The target was dTTP/UTP pyrophosphatase: MTTSEPQRPNKRQQLDERQQLDENQQLDENQQLDENQQSDETQPTSAPAATLVLASASPRRQELIAKLGLPVIIRPSDADENTPPDWSPATIVEELSLRKARAVAEATDRSELAGGAPLAIVVGSDTIVALAGEAMGKPKDESDAEAMLSRLQGRSHEVYTGVTLLDPGTGRAVTRHQVTKVRMKTLSPEQIRRYVATGEPMDKAGAYGIQGGGALLVESIEGDFYGVMGLPVSLVAGMLESFDIVLP

The starting design was a 70-residue minibinder: SERERAIAAVRYVIEVLRRLLRKLIKEWQKGNNPDILEEIAKVRAALRILYRYLERLERSGNAEVIREFQ

Structure prediction before any mutation:
Amino acid sequence: MTTSEPQRPNKRQQLDERQQLDENQQLDENQQLDENQQSDETQPTSAPAATLVLASASPRRQELIAKLGLPVIIRPSDADENTPPDWSPATIVEELSLRKARAVAEATDRSELAGGAPLAIVVGSDTIVALAGEAMGKPKDESDAEAMLSRLQGRSHEVYTGVTLLDPGTGRAVTRHQVTKVRMKTLSPEQIRRYVATGEPMDKAGAYGIQGGGALLVESIEGDFYGVMGLPVSLVAGMLESFDIVLP
Amino acid sequence: SERERAIAAVRYVIEVLRRLLRKLIKEWQKGNNPDILEEIAKVRAALRILYRYLERLERSGNAEVIREFQ
């Protein structure tokens, strides 16, 4: 029996250094250079079953979703994030993750979302810090960031991350949340001021980021480190099985 | 109950269509035949109708929803 000769398309592409240049929309090209520098022979090994559409502007979520190894389109959500004051942290993150995914699915042509794949799966997410059941958002200014860290230091708190996967073609949505317990070191007011002065707290719930300089503030975690960063990629991979996508 | 039986029947049809969808996607990945993308879109449109109906059955819990689809 003879076998066919595949056409060799061209070059491979590498994404590692370009993450720093993330913009509104980015197609992941997770191809590795061969051990030799072959210039033009890169070809996807198989057509992907789905494109992930990230309904988030967060650079951390953009970095994390790339780990799933599917093509990614970035479509930041403009959904309203106001919530009733009596919602639990779990309800807040689940409902907001759903709102974000729905807003993107409704605002964009389905063919544009799929990027040539047979499926498009919109990924919405929301993350909050809860201390003694009370949600903490992003700080309004540096003084607020210092106050937040003063409340968190020397205690344990919970990080809630909600995830929605939504298929615009079927309208099906699956929503889950994850809770990670974080113990923060005892910190002096001077240590807090030095960390806040870096600027890192200002776009993060609870006024810290575990991946960056905030790593120095955390004593331990129980749960998913990536969930604390903003997207629990292991949970997302499991949720994709509801859409018959099995990873790795 | 009548509601529970309707939910089970809708879920069965959804599962049949999901199996077909998996088969079609695998066929598309093997050959990248654009006609298969059209079939995939048709199956997903049918699933859209069924998922809406299932949502109404699960949310409502009353006979009015069941009669509407009978």

Two binder helices lay across a site built largely from target loops. On the target, A47, A49, P118 and L119 offered a nonpolar patch, and P168 to T170 presented exposed backbone. The target's R110, D167, R172 and D244 supplied charges. All structures and binding effects here are computed estimates that only experiments could confirm.

Each candidate was compared with the reference, the best design up to that point. Residues belong to the binder unless assigned to the target.

## Candidate 1

R18S, R22A and R48H together made predicted binding weaker. R18 and R22 had formed salt bridges with target D244, while R18 and R48 had hydrogen-bonded to the backbone of target S242 and P168, respectively. The shorter replacements probably could not maintain these links, but no reliable pose emerged.

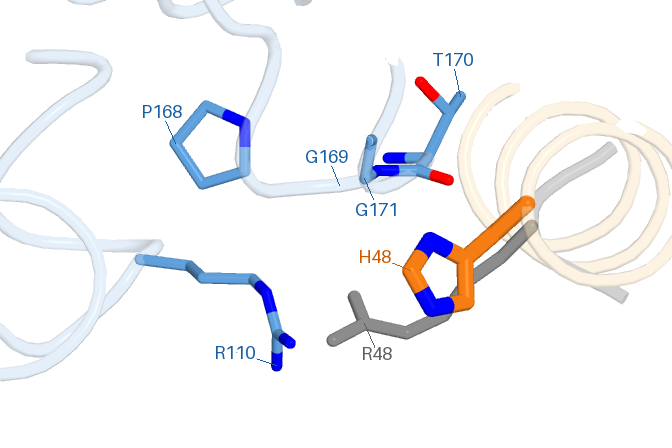
R48H, overlaid on the earlier pose near target R110 and P168 to G171, with the old side chain gray, the new one orange and target residues blue. Here and below, any dashes link polar atoms that lie close in one sampled model; the text goes by what most predictions agree on, which may be fewer bonds.

## Candidate 2

Combining R18A, I25L and W28F gave a large predicted loss. Besides removing the R18 salt bridge, it reshaped two nonpolar contacts: I25 had rested against target A49, P118 and L119, and W28 against target A47 and P118. The complex could not be modelled confidently, leaving each mutation's share unclear.

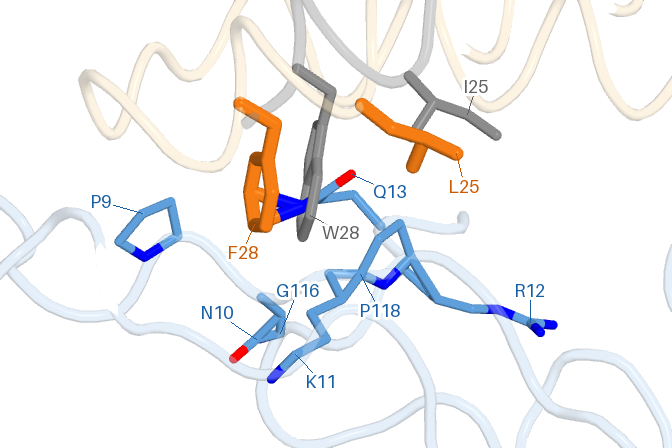
W28F and I25L, with target P9 to Q13, G116 and P118.

## Candidate 3

R44T with Y53R was computed to be favorable and became the reference. R44 had paired with target D167, hydrogen-bonded to the target's P118 backbone and touched its L119 and T170. The compact threonine instead sat against target G169, while position 53 made no lasting contact either way.

The binder shifted, and R48 lost its close approach to the like-charged target R110 while adding a hydrogen bond to the target's G169 backbone. That may have outweighed the lost contacts, though neither mutation was tested alone.

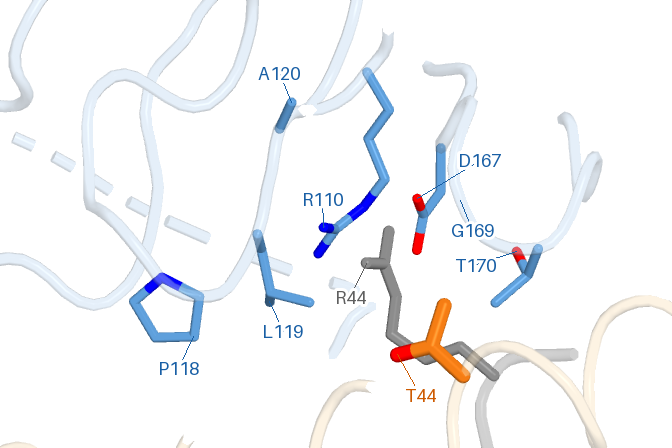
R44T, with target R110, P118, L119, D167, G169 and T170.

## Candidate 4

With E38A, R48A and E58I, predicted binding was much weaker. Of the three, only R48 had engaged the target steadily, and alanine cannot replace its side-chain hydrogen bonds. No dependable pose was available to check that explanation.

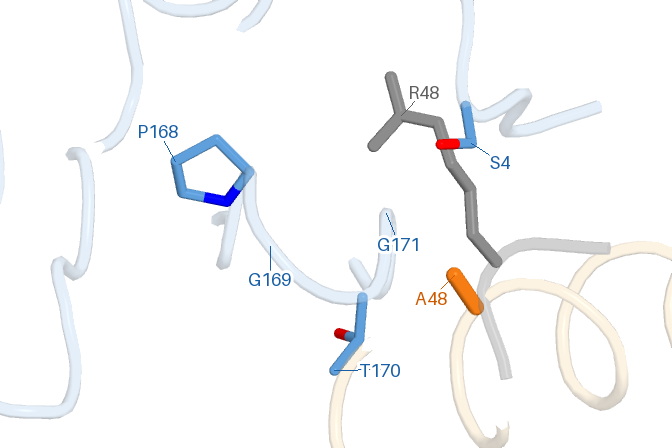
R48A beside target P168 to G171.

## Candidate 5

R22M, R48Q and L54Q produced a large predicted loss and an uncertain pose. Methionine lacks the charge that paired R22 with target D244, and glutamine, though a hydrogen-bond donor, is neutral and shorter than R48. L54 had made no regular target contact.

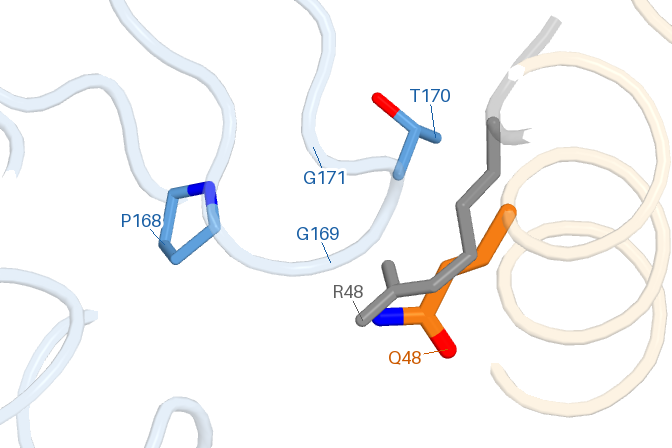
R48Q near target P168 to G171.

## Candidate 6

The set R18D, R48T and Y51D was computed to be strongly unfavorable. It put a negative charge where R18 had met target D244, shortened R48 and removed the Y51 ring from target T170 and R172. Repulsion and lost packing were plausible causes, but the binder's placement was unresolved.

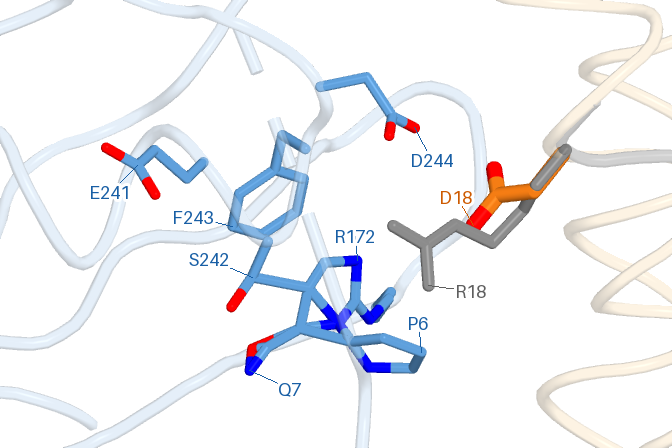
R18D on the earlier pose, with target R172 and E241 to D244.

## Candidate 7

Predicted binding became far weaker with Q29Y, T44N and Y51W. Q29 had hydrogen-bonded to the backbone of target A47, T44 had touched target G169, and Y51 had covered target T170 and R172. All three replacements were larger and may have fitted poorly, although no trustworthy model showed how.

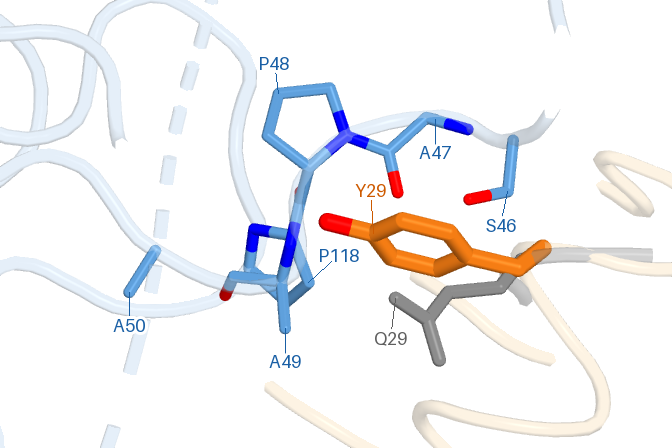
Q29Y on the earlier pose, near target S46 to A50 and P118.

## Candidate 8

R48A and E58I brought a predicted loss. In a shifted pose, A48 still touched target T170, but the hydrogen bonds to the target's P168 and G169 backbone were gone. Position 58 stayed out of contact, making the arginine the likelier cause. Candidate 4, which also carried E38A, had suffered a larger loss that the contacts did not explain.

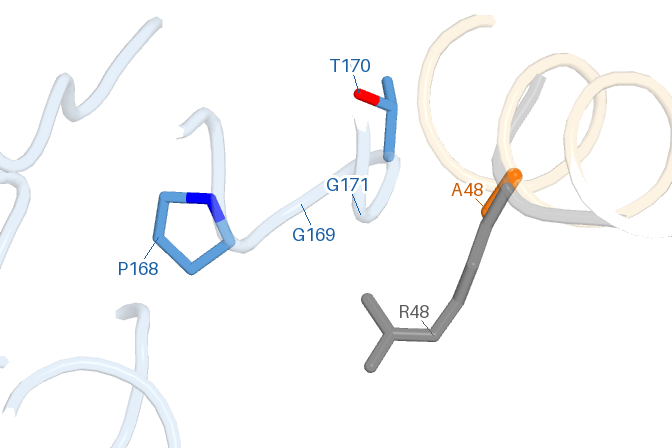
R48A alongside target P168 to G171.

## Candidate 9

Pairing R48Y with Y51W was computed to be highly unfavorable, and the pose was unreliable. Both original residues had leaned on target T170. Two bulky rings may have crowded that loop, and tyrosine could hardly reproduce arginine's multiple hydrogen bonds to backbone carbonyls.

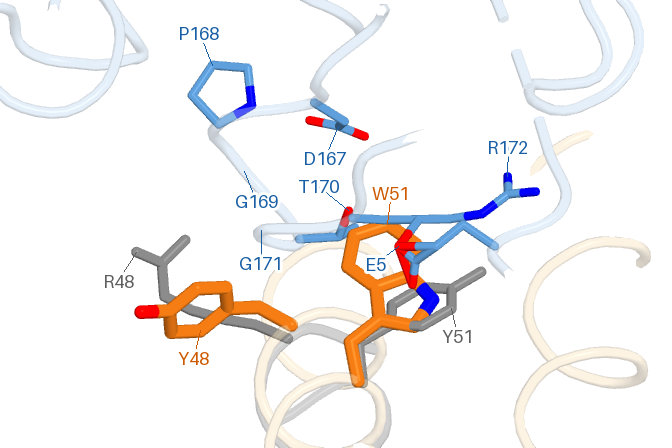
R48Y and Y51W on the earlier pose, with target D167 to R172.

## Candidate 10

I25L and N32F led to a large predicted loss. N32 had only grazed target A47, whereas I25 had sat on the nonpolar patch. Leucine branches differently and may fit there less well, consistent with candidate 2. With no convincing pose, however, the added phenylalanine could equally have been responsible.

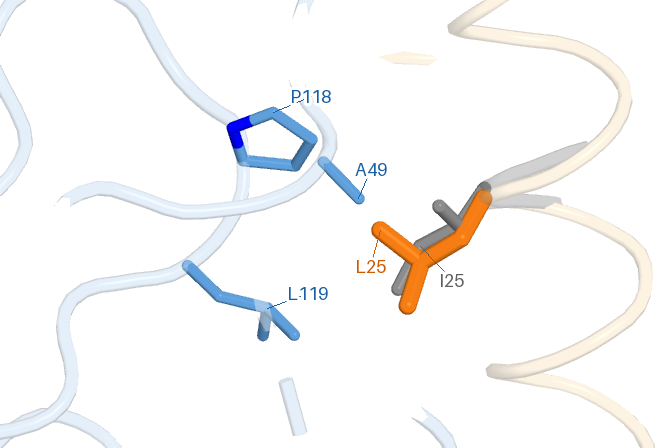
I25L on the earlier pose, against target A49, P118 and L119.

## Candidate 11

For R18Q, R22Y and T44H, predicted binding was much weaker. Both positive partners of target D244 were removed, and a ring replaced the small threonine beside target G169. Either change could have mattered, and the binder found no well-defined position.

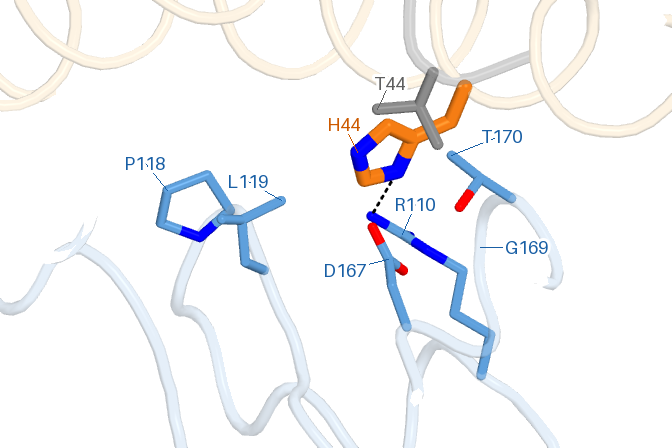
T44H, with target R110, P118, L119, D167, G169 and T170.

## Candidate 12

L37M, I66H and R67K yielded a predicted gain, and all three were carried forward. M37 lay against target P118 as leucine had, and positions 66 and 67 had no steady contact before or after. Flexible methionine may have suited the proline ring as the pose shifted, but the contacts gave no clear explanation.

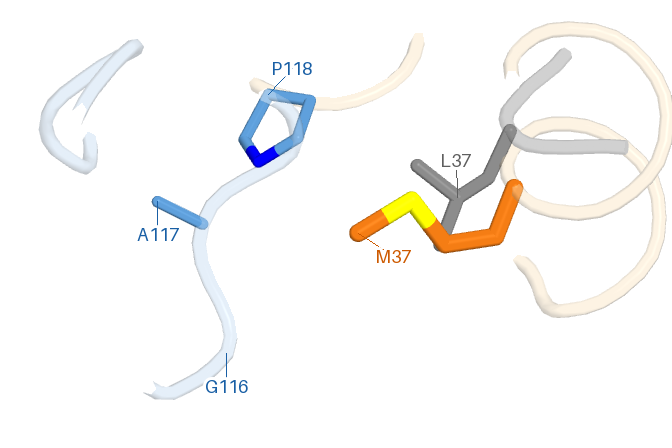
L37M beside target G116, A117 and P118.

## Candidate 13

R18E with K23L was computed to be strongly unfavorable. R18 had sat near the like-charged target R172, and glutamate turned that into a salt bridge, but lost the links to target D244 and the S242 backbone. The binder moved, bringing Q29 against target A49, while position 23 remained unengaged. The original links apparently mattered more than the new ones.

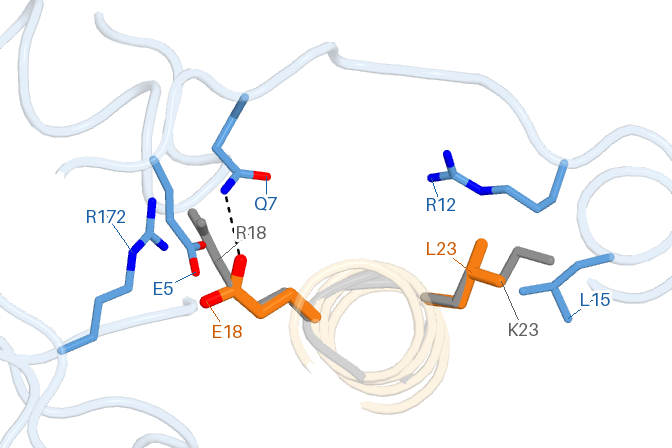
R18E and K23L, with the old binder laid onto the new pose near target E5, Q7, R12, L15 and R172.

## Candidate 14

Predicted binding was weaker after R19Q, K30G and T44S. Positions 19 and 30 made no sustained target contact, and in the altered pose serine only brushed target G169 and T170. Losing threonine's methyl group may have loosened the packing, while glycine may have destabilized the first helix.

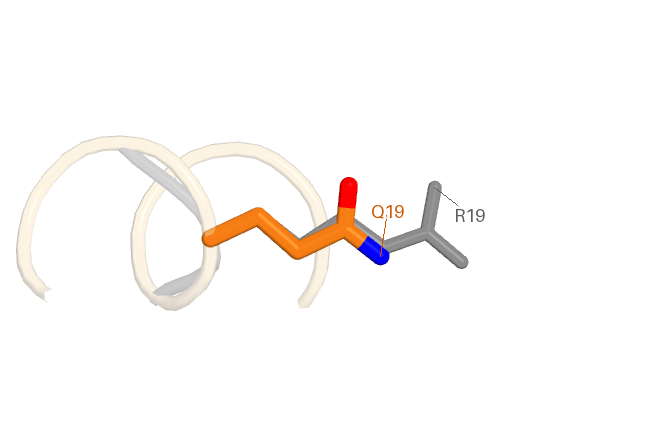
R19Q, with the old binder laid onto the new pose and no target residue close enough to draw.

## Candidate 15

L21R, K23R and A41D made predicted binding stronger, giving a new reference. L21 had scarcely reached target L119; arginine packed against it and formed a salt bridge with target D167, unpaired by the binder since R44T. D41 paired with target R110, where alanine had made no steady contact. The pose shifted, and position 23 stayed off the interface. The two new charge pairs probably explained the gain, though their contributions were not separated.

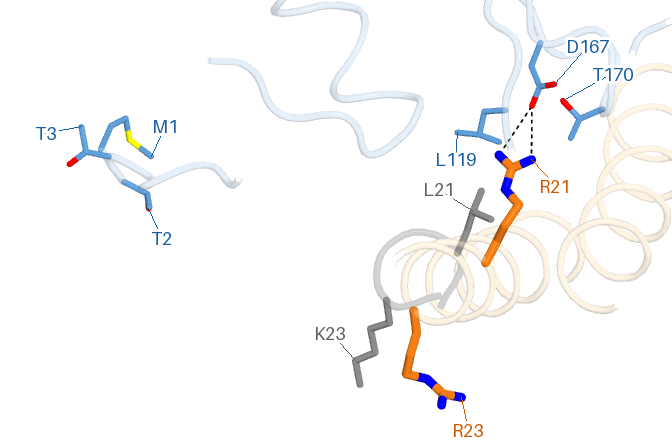
K23R and L21R, with target L119, D167 and T170.

## Candidate 16

R18Y, Q29Y and D41I resulted in a large predicted loss. They removed the charges that had paired with target D244 and R110, along with the amide bonded to the target's A47 backbone. These polar partners were probably ill served by bulkier, more hydrophobic side chains, although no credible pose was obtained.

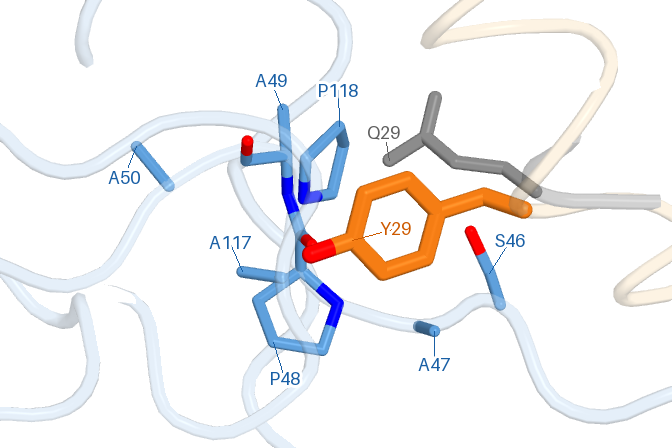
Q29Y on the earlier pose, near target S46 to A50, A117 and P118.

## The final design and the site

Candidate 15 was the best overall, with a confidently modelled interface and much stronger predicted binding than the start. It carried L21R, K23R, L37M, A41D, R44T, Y53R, I66H and R67K.

Its sequence was: SERERAIAAVRYVIEVLRRLRRRLIKEWQKGNNPDIMEEIDKVTAALRILYRRLERLERSGNAEVHKEFQ

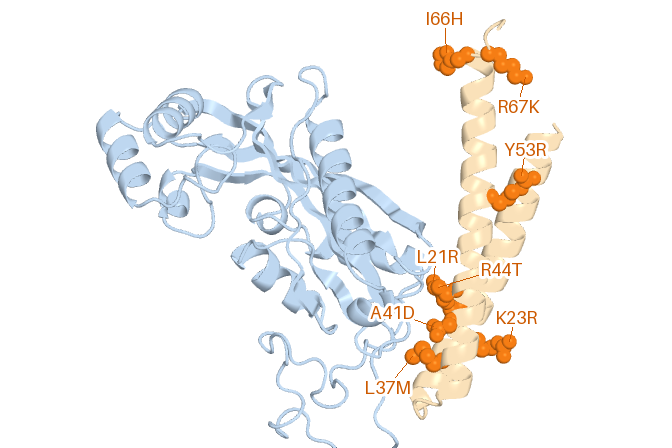
The final complex, with the target pale blue, the binder pale orange and side chains that differ from the start as orange spheres.

The predictions favor complementary charges around a nonpolar patch: R18 and R22 for target D244, R21 for target D167, and D41 for target R110. On the patch centred on target P118, they favor hydrophobic I25, W28, M37 and I40, with the Q29 amide bonding to the target's A47 backbone. Along the target's P168 to T170 loop, they favor a compact T44, the long hydrogen-bond donor R48, and packing from L47 and Y51.

They argue against replacing R18, R22 or R48, including reversing the charge at 18, and against larger side chains at 29 or 51. Because mutations always came in groups, these preferences are better supported as a pattern than at any single position.